A nanobody against an acyl carrier protein

Our target is an acyl carrier protein from Actinomycetes, or possibly one domain of it. Such proteins hold growing acyl chains during biosynthesis.

The target sequence is: MKAIDLDSLIEILIEHGERDEDMDDELTAEQRDVPLADLGFDSLGVFNATVRISEQYGVEIPYDDVVQAKTLDDIVTVVNKTLATQGN

We start from this 118-residue nanobody: QVQLVQSGGGLVQAGGSLRLSCAASVRVDSINMIGWYRQAPGKQRELVADILSSGSTLYADSGKGRFTISRDNAKNTVYLQMNRLKPEDTAVYYCHAFLTTDEPEGAWGQGTQVTVSS

Co-folded model of the target and the binder:
């Protein structure tokens, strides 16, 4: 598996990202450039989701890259770049 | 297909400054990640700095505090400002655009030589 898409990331975030309980709306790919904090995720939840991605895809995503990711697009980008550079 | 055209670079004395430019054929704020790598003779190509589509920046340790990446959306250009240059910064510098949709390998610029004399 060479790349993650937005829908796959969203599934992982729903399951492992510890989204704020007050957020009732459905998380969708149309929110790709909305800040993660506005979607109900804090940095710990995002980090936990990226740990699961690292396990599932067999890569090690740099912590500094995760910390700088502000949106769903940023996470997809960081993950897919890691996959491309750490090989198949 | 994204095309990247680099400019800047050249010979500079240690302690000096240079600004590298990378003009893209598409809007730079639509590129998922665009930035700079460098390769010294006999060494592997290494990351210098990246900027994400959100505007967040990533820096490698080697240039942190001395190098600044920025983008100018009106000119479709990404810049690397390099200050307090050292002889060990001598390398060919490459602009790189990473896209997660159709081209996961991305696009590379042609390379620009930076030479820092002691």
């Amino acid at each position: 598996m060479k790349a993650i898409d937005l829908d796959s990331l969203i599934e992982i975030l729903i399951e492992h990202g510890e989204r704020d309980e007050d957020m009732d709306d459905e998380l969708t790919a149309e929110q790709r450039d909305v800040p993660l904090a506005d979607l109900g995720f804090d940095s710990l939840g995002v980090f936990n989701a990226t740990v699961r991605i690292s396990e599932q895809y067999g890569v090690e995503i740099p912590y500094d890259d995760v910390v700088q990711a502000k949106t769903l697009d940023d996470i997809v980008t960081v993950v897919n770049k890691t996959l491309a550079t750490q090989g198949n | 297909q994204v095309q990247l055209v680099q400019s800047g670079g050249g010979l500079v004395q240690a302690g000096g400054s240079l600004r590298l430019s990378c003009a893209a054929s598409v809007r730079v704020d639509s590129i998922n990640m665009i930035g700079w790598y460098r390769q010294a003779p006999g060494k592997q190509r290494e990351l210098v700095a990246d900027i994400l589509s959100s505007g967040s920046t990533l820096y490698a340790d080697s240039g942190k505090g001395r190098f600044t990446i920025s983008r100018d959306n009106a000119k479709n250009t990404v810049y690397l400002q390099m200050n307090r240059l050292k002889p060990e910064d001598t390398a060919v510098y490459y602009c790189h655009a990473f896209l997660t949709t159709d081209e996961p390998e991305g696009a590379w610029g042609q390379g620009t030589q930076v030479t820092v004399s002691s």

The site is largely helical and polar, taking in the target's D65, Q68, D74, T77, N80 and K81, with K70 in a loop. The nanobody meets it with all three CDRs and the framework residue Y37. We number both chains sequentially, without an antibody scheme. Every structure and outcome here is a computer prediction, and none is a bench measurement. All replacements are in the nanobody, and each mutant is compared with the parent sequence, meaning the best design so far.

We begin in CDR2 with S53D, which is predicted to be severely damaging. The serine only grazes the target's D73 and D74, and with aspartate the complex can no longer be placed reliably. A likely reason is repulsion between the new negative charge and those acids.

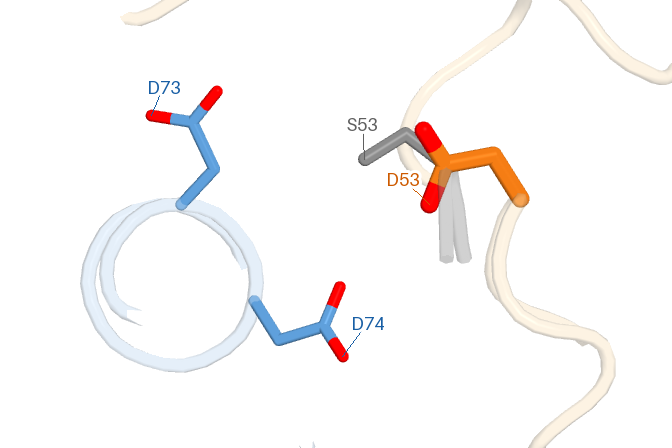
S53D near the target's D73 and D74, with the old side chain gray, the new one orange and target residues blue. Each close-up shows one of several predicted models, with close polar atoms joined by dashes; the text counts only contacts that most of the models share.

The next mutant combines I34M, S56G and T100E, and predicted binding is reduced. Position 34 stays off the target with either residue. In CDR3, E100 gains hydrogen bonds to T77 of the target, but in CDR2, glycine gives up the serine's hydrogen bonds to the target's Q68 backbone and K70. That loss may outweigh the gain, though we cannot separate the replacements.

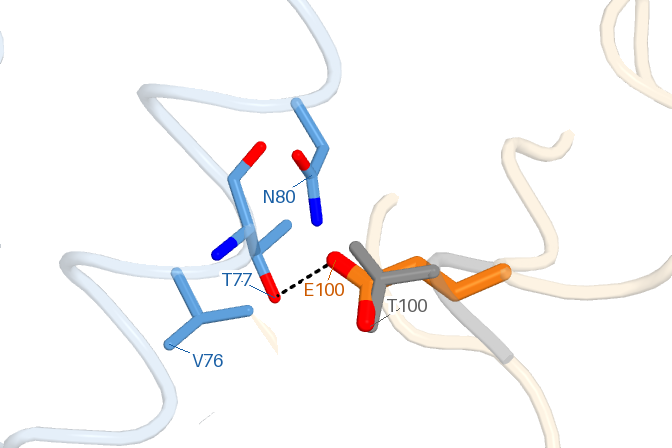
T100E with the target's V76, T77 and N80.

With L52K, predicted binding is sharply reduced. This CDR2 leucine rests against the target's D74 and T77, and the lysine mutant has no dependable binding mode. An acidic neighbor might seem to invite lysine, but a charge is probably costly in a spot filled by hydrocarbon.

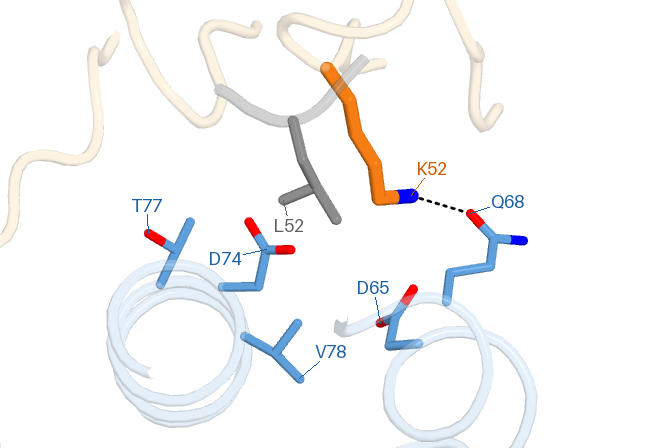
L52K with the target's D65, Q68, D74, T77 and V78.

Back at position 53, S53R is predicted to be advantageous. Where serine hardly reached the target, arginine forms a salt bridge with its D33, despite coming close to the positive R32. The nanobody's S56 also trades packing against Q68 for a further hydrogen bond to it. Reach and positive charge plausibly suit this mostly acidic patch. This mutant becomes the parent sequence.

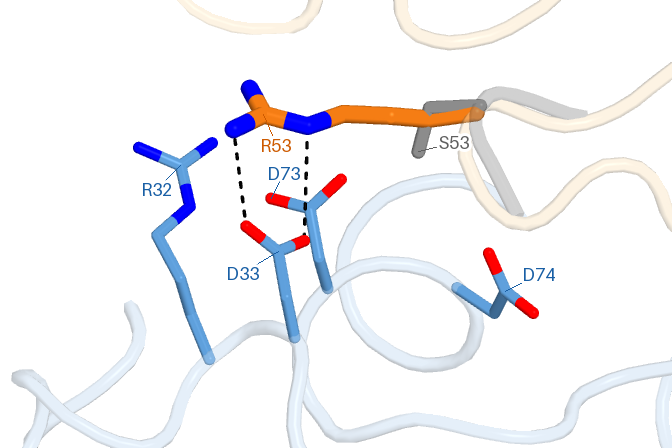
S53R with the target's R32, D33, D73 and D74.

L52A is predicted to be highly damaging. Alanine is too short to cover the target's D74 and T77 as leucine does, and no credible complex emerges. Being nonpolar is apparently not enough here, and the side chain also needs bulk.

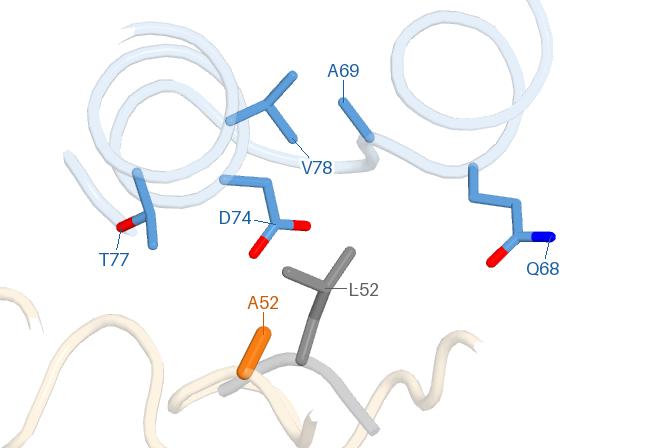
L52A with the target's Q68, A69, D74, T77 and V78.

Now take R53Y, for which predicted binding is greatly reduced. Tyrosine cannot keep the salt bridge to the target's D33, and the nanobody's placement becomes uncertain. Since the original serine managed without that bridge, the rigid ring may also fit poorly.

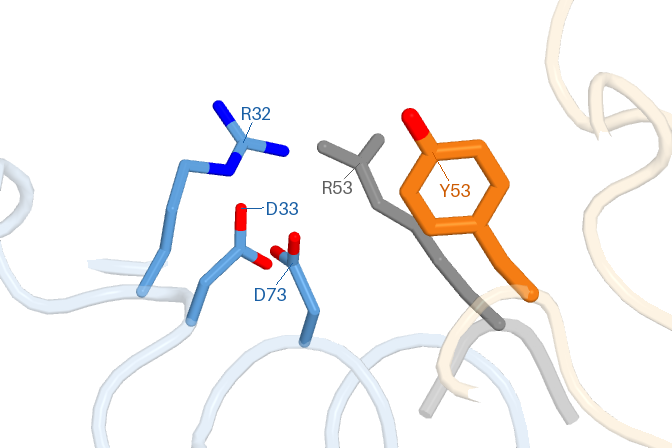
R53Y with the target's R32, D33 and D73.

One position along, S54R is predicted to be strongly damaging. The serine hydrogen-bonds to the target's D74, while the arginine mutant yields no trustworthy arrangement. We can infer that a compact hydroxyl fits here and a long side chain does not, even with a complementary charge.

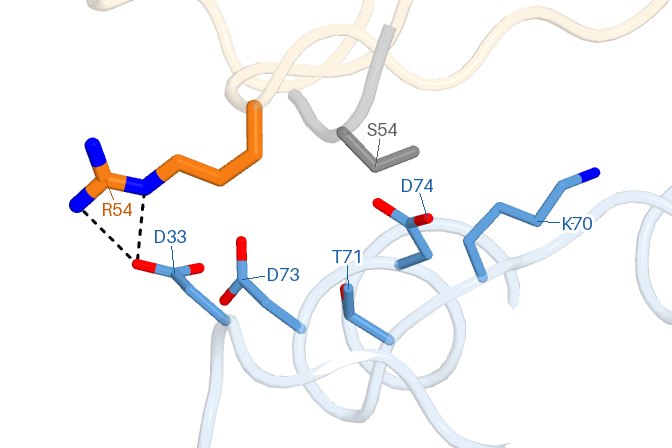
S54R with the target's D33, K70, T71, D73 and D74.

When we combine S54N, S56R and T100S, predicted binding is much reduced. In the parent sequence, S54 bonds to the target's D74, S56 bonds to Q68 and lies against K70, and T100 now touches T77 and N80. The mutant has no settled position. Arginine beside K70 could be unfavorable, but any of these replacements might be responsible.

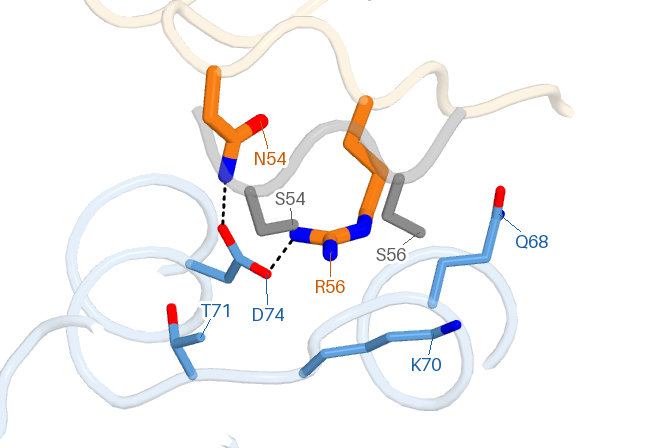
S56R and S54N with the target's Q68, K70, T71 and D74.

R53H, S54R and T100F together are predicted to be very damaging. They remove the side chains that meet the target's D33, D74, T77 and N80, and the complex is left ill defined. S54R does comparable harm alone, so we learn little about the histidine or phenylalanine.

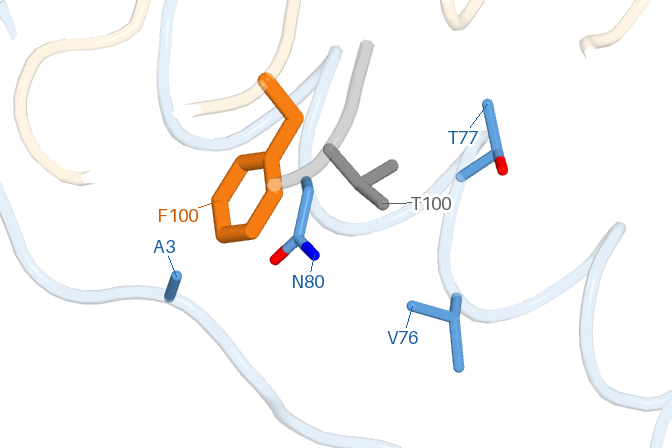
T100F with the target's A3, V76, T77 and N80.

The set N32D, L52I and T57S is predicted to be tolerated. In CDR1, position 32 stays against the target's T77 but swaps its hydrogen bond to D73 for a clash of like charges. Isoleucine 52 keeps the leucine's contacts and adds Q68, which position 57 still only brushes. The nanobody's R53 gains a salt bridge to D73, while its L58 loses touch with D65. Gains and losses may cancel, and we keep the parent sequence.

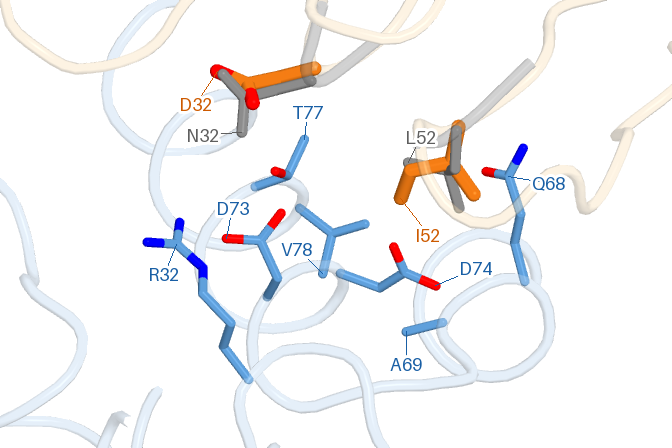
L52I and N32D with the target's R32, Q68, A69, D73, D74, T77 and V78.

For N32T, T57Q and F98K, predicted binding is heavily reduced. The parent's N32 bonds to the target's D73, and its CDR3 residue F98 lies across T77, N80 and K81. No convincing pose remains. Putting lysine in place of a ring beside the positive K81 is a plausible cause, though it is not tested alone.

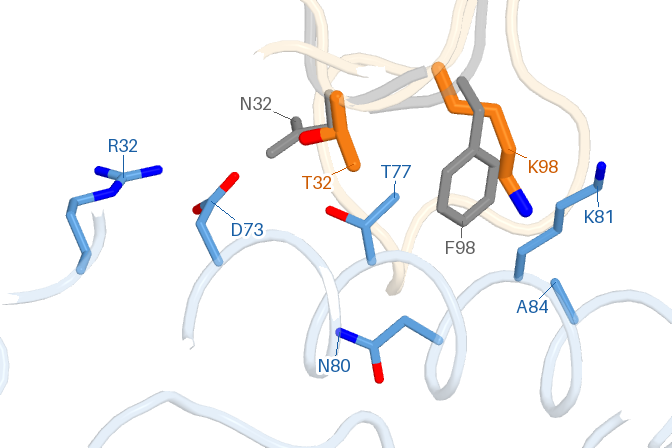
F98K and N32T, laid onto the earlier design's pose, with the target's R32, D73, T77, N80, K81 and A84.

Next come R53K, S56D and T57L, a combination predicted to be severely damaging. The nanobody cannot be confidently located on the target. Lysine keeps the charge but may not reproduce arginine's bridge to the target's D33, and aspartate lacks the hydroxyl that serine offers Q68. We cannot tell which replacement matters most.

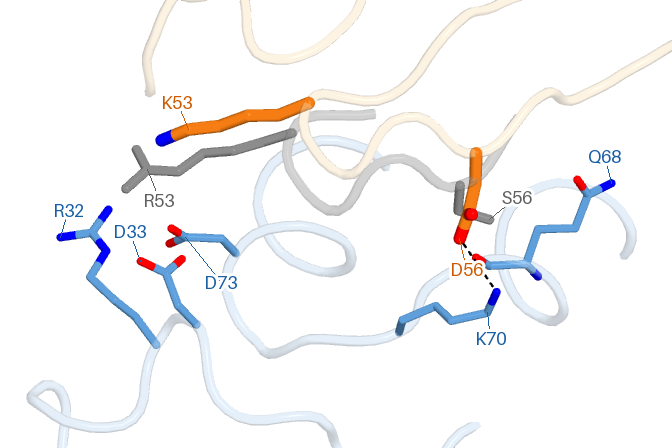
R53K and S56D with the target's R32, D33, Q68, K70 and D73.

With L52F, predicted binding is essentially unchanged. The ring keeps contact with the target's D74, leaves T77, and reaches Q68, A69 and V78, while the nanobody's R53 adds a salt bridge to D73. The position seems to accept large hydrophobic groups of different shapes. The parent sequence retains its leucine.

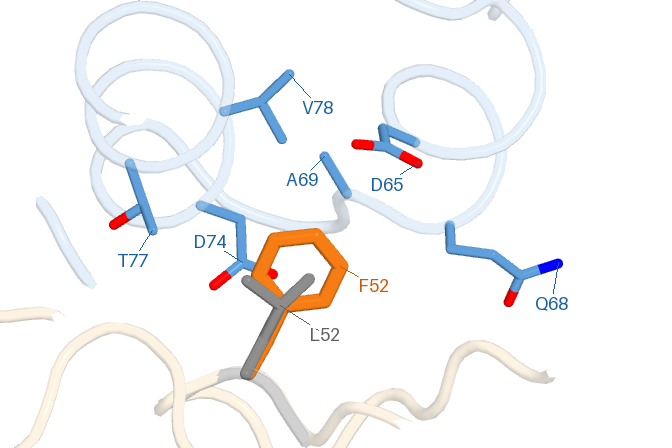
L52F with the target's D65, Q68, A69, D74, T77 and V78.

R53L is predicted to be damaging. The bridge to the target's D33 disappears, and leucine merely skims D73 and D74. The nanobody's L52 also slips off T77, although its T101 picks up contacts with A3 and N80. Hydrocarbon appears to be a poor substitute for arginine among these acids.

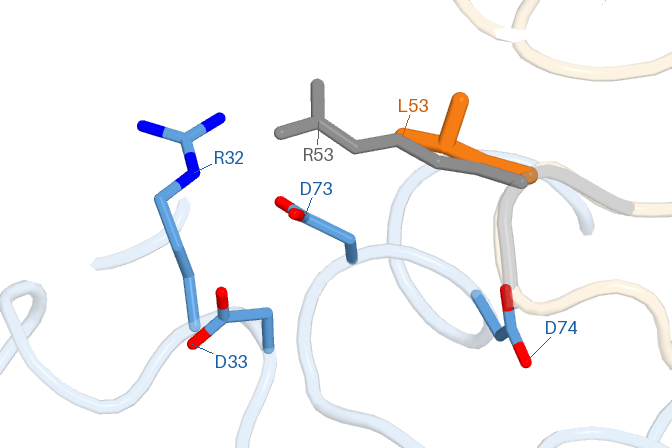
R53L with the target's R32, D33, D73 and D74.

Introducing D50Y, S54W and T57F leaves predicted binding drastically reduced. In the parent sequence, D50 forms a salt bridge with the target's K81, and S54 bonds to D74. With aromatic rings at these positions and at 57, no reliable complex forms in the model. Lost polar pairings and crowding in CDR2 could both contribute.

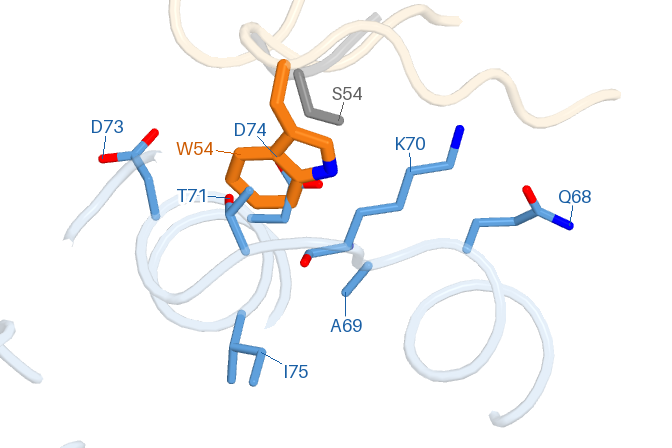
S54W, laid onto the earlier design's pose, with the target's Q68, A69, K70, T71, D73, D74 and I75.

With D29S, L58I and G106D, predicted binding is greatly improved. Positions 29 and 106 make no lasting contact with the target before or after, and isoleucine 58 meets D65 and Q68 just as leucine did. The differences lie elsewhere: R53 settles against the target's D73, T100 hydrogen-bonds to N80, and T101 to R32, while F98 leaves T77. The loops may be better positioned, but contacts at the replaced positions do not explain the gain. We carry all three replacements into the new parent sequence.

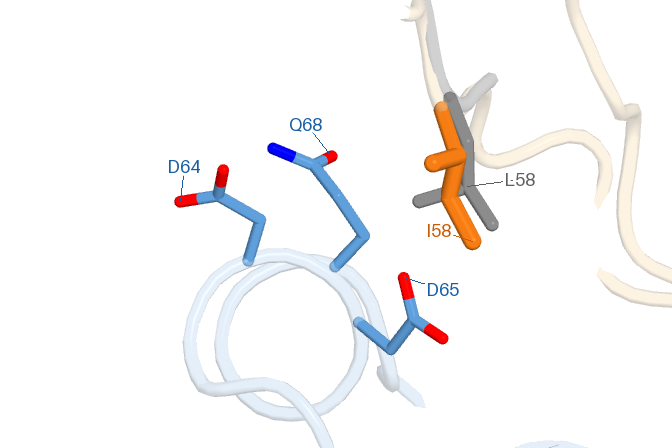
L58I with the target's D64, D65 and Q68.

The mutant with L52H, R53Y and I58K is predicted to be highly damaging. It gives up the hydrophobic side chains lying against the target's D74, T77, D65 and Q68, along with the bridge to D33, and its pose is unresolved. R53Y was already very costly alone, so the other replacements are hard to judge.

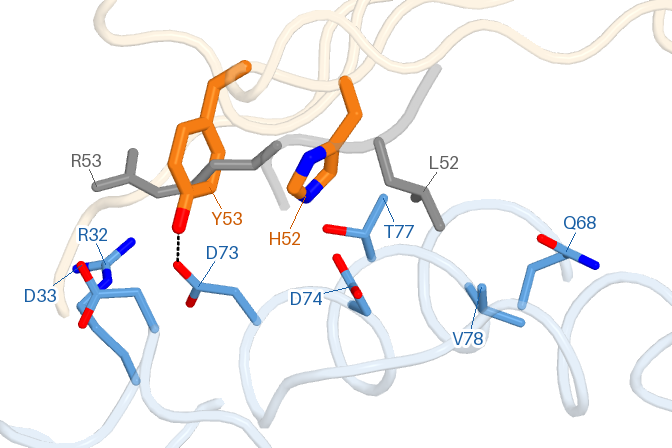
L52H and R53Y with the target's R32, D33, Q68, D73, D74, T77 and V78.

For T100D, predicted binding is sharply reduced. Aspartate still touches and hydrogen-bonds to the target's N80, but loses threonine's contact with T77. Although the nanobody's F98 regains T77, its T101 loses the bond to R32, and its P104 leaves A3. Threonine's neutral, branched side chain may help seat the whole of CDR3.

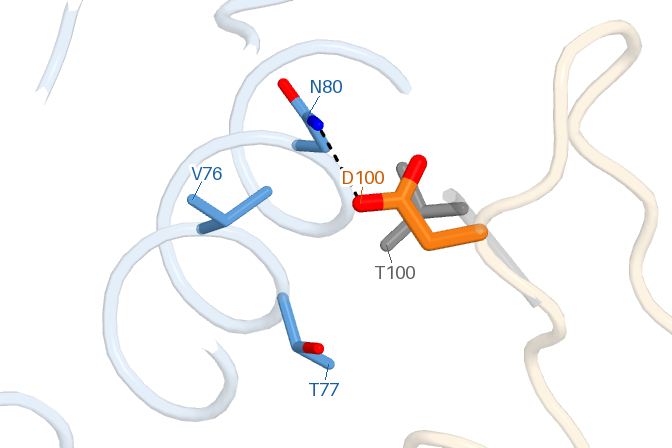
T100D with the target's V76, T77 and N80.

The best design overall therefore carries D29S, S53R, L58I and G106D. Its modelled interface is confident, and its predicted binding is greatly improved over the start.

Its sequence is: QVQLVQSGGGLVQAGGSLRLSCAASVRVSSINMIGWYRQAPGKQRELVADILRSGSTIYADSGKGRFTISRDNAKNTVYLQMNRLKPEDTAVYYCHAFLTTDEPEDAWGQGTQVTVSS

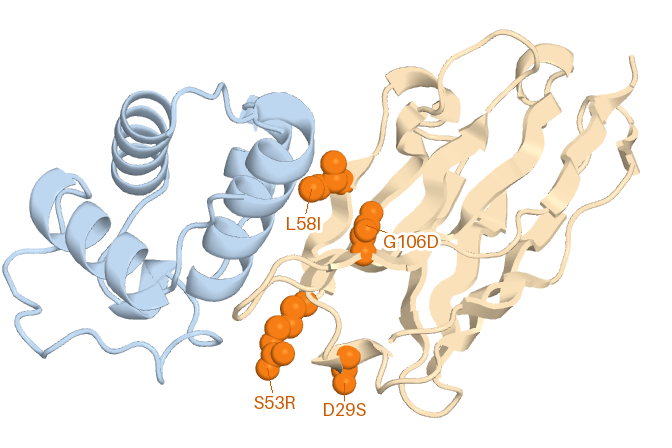
The whole final complex, with the target pale blue, the nanobody pale orange and side chains that differ from the start as orange spheres.

So what does this target want? The predictions favor a CDR2 with a large hydrophobic residue at 52, against the target's D74 and T77, where leucine and phenylalanine both serve, as does isoleucine in combination. They favor arginine at 53, reaching the target's D33 and D73, and a small serine at 54, bonding to D74. In CDR3, they favor threonine at 100, against the target's T77 and N80.

On evidence from combined replacements only, they also favor keeping S56 bonded to the target's Q68, D50 paired with K81, and F98 against N80 and K81. Isoleucine 58, beside the target's D65 and Q68, is favored as a package with S29 and D106. The clearest things to avoid, by these predictions, are alanine or lysine at 52, aspartate, tyrosine or leucine at 53, arginine at 54, and aspartate at 100. Positive charge seems to help on this acid-rich surface only where the side chain has the room and reach to meet its partner.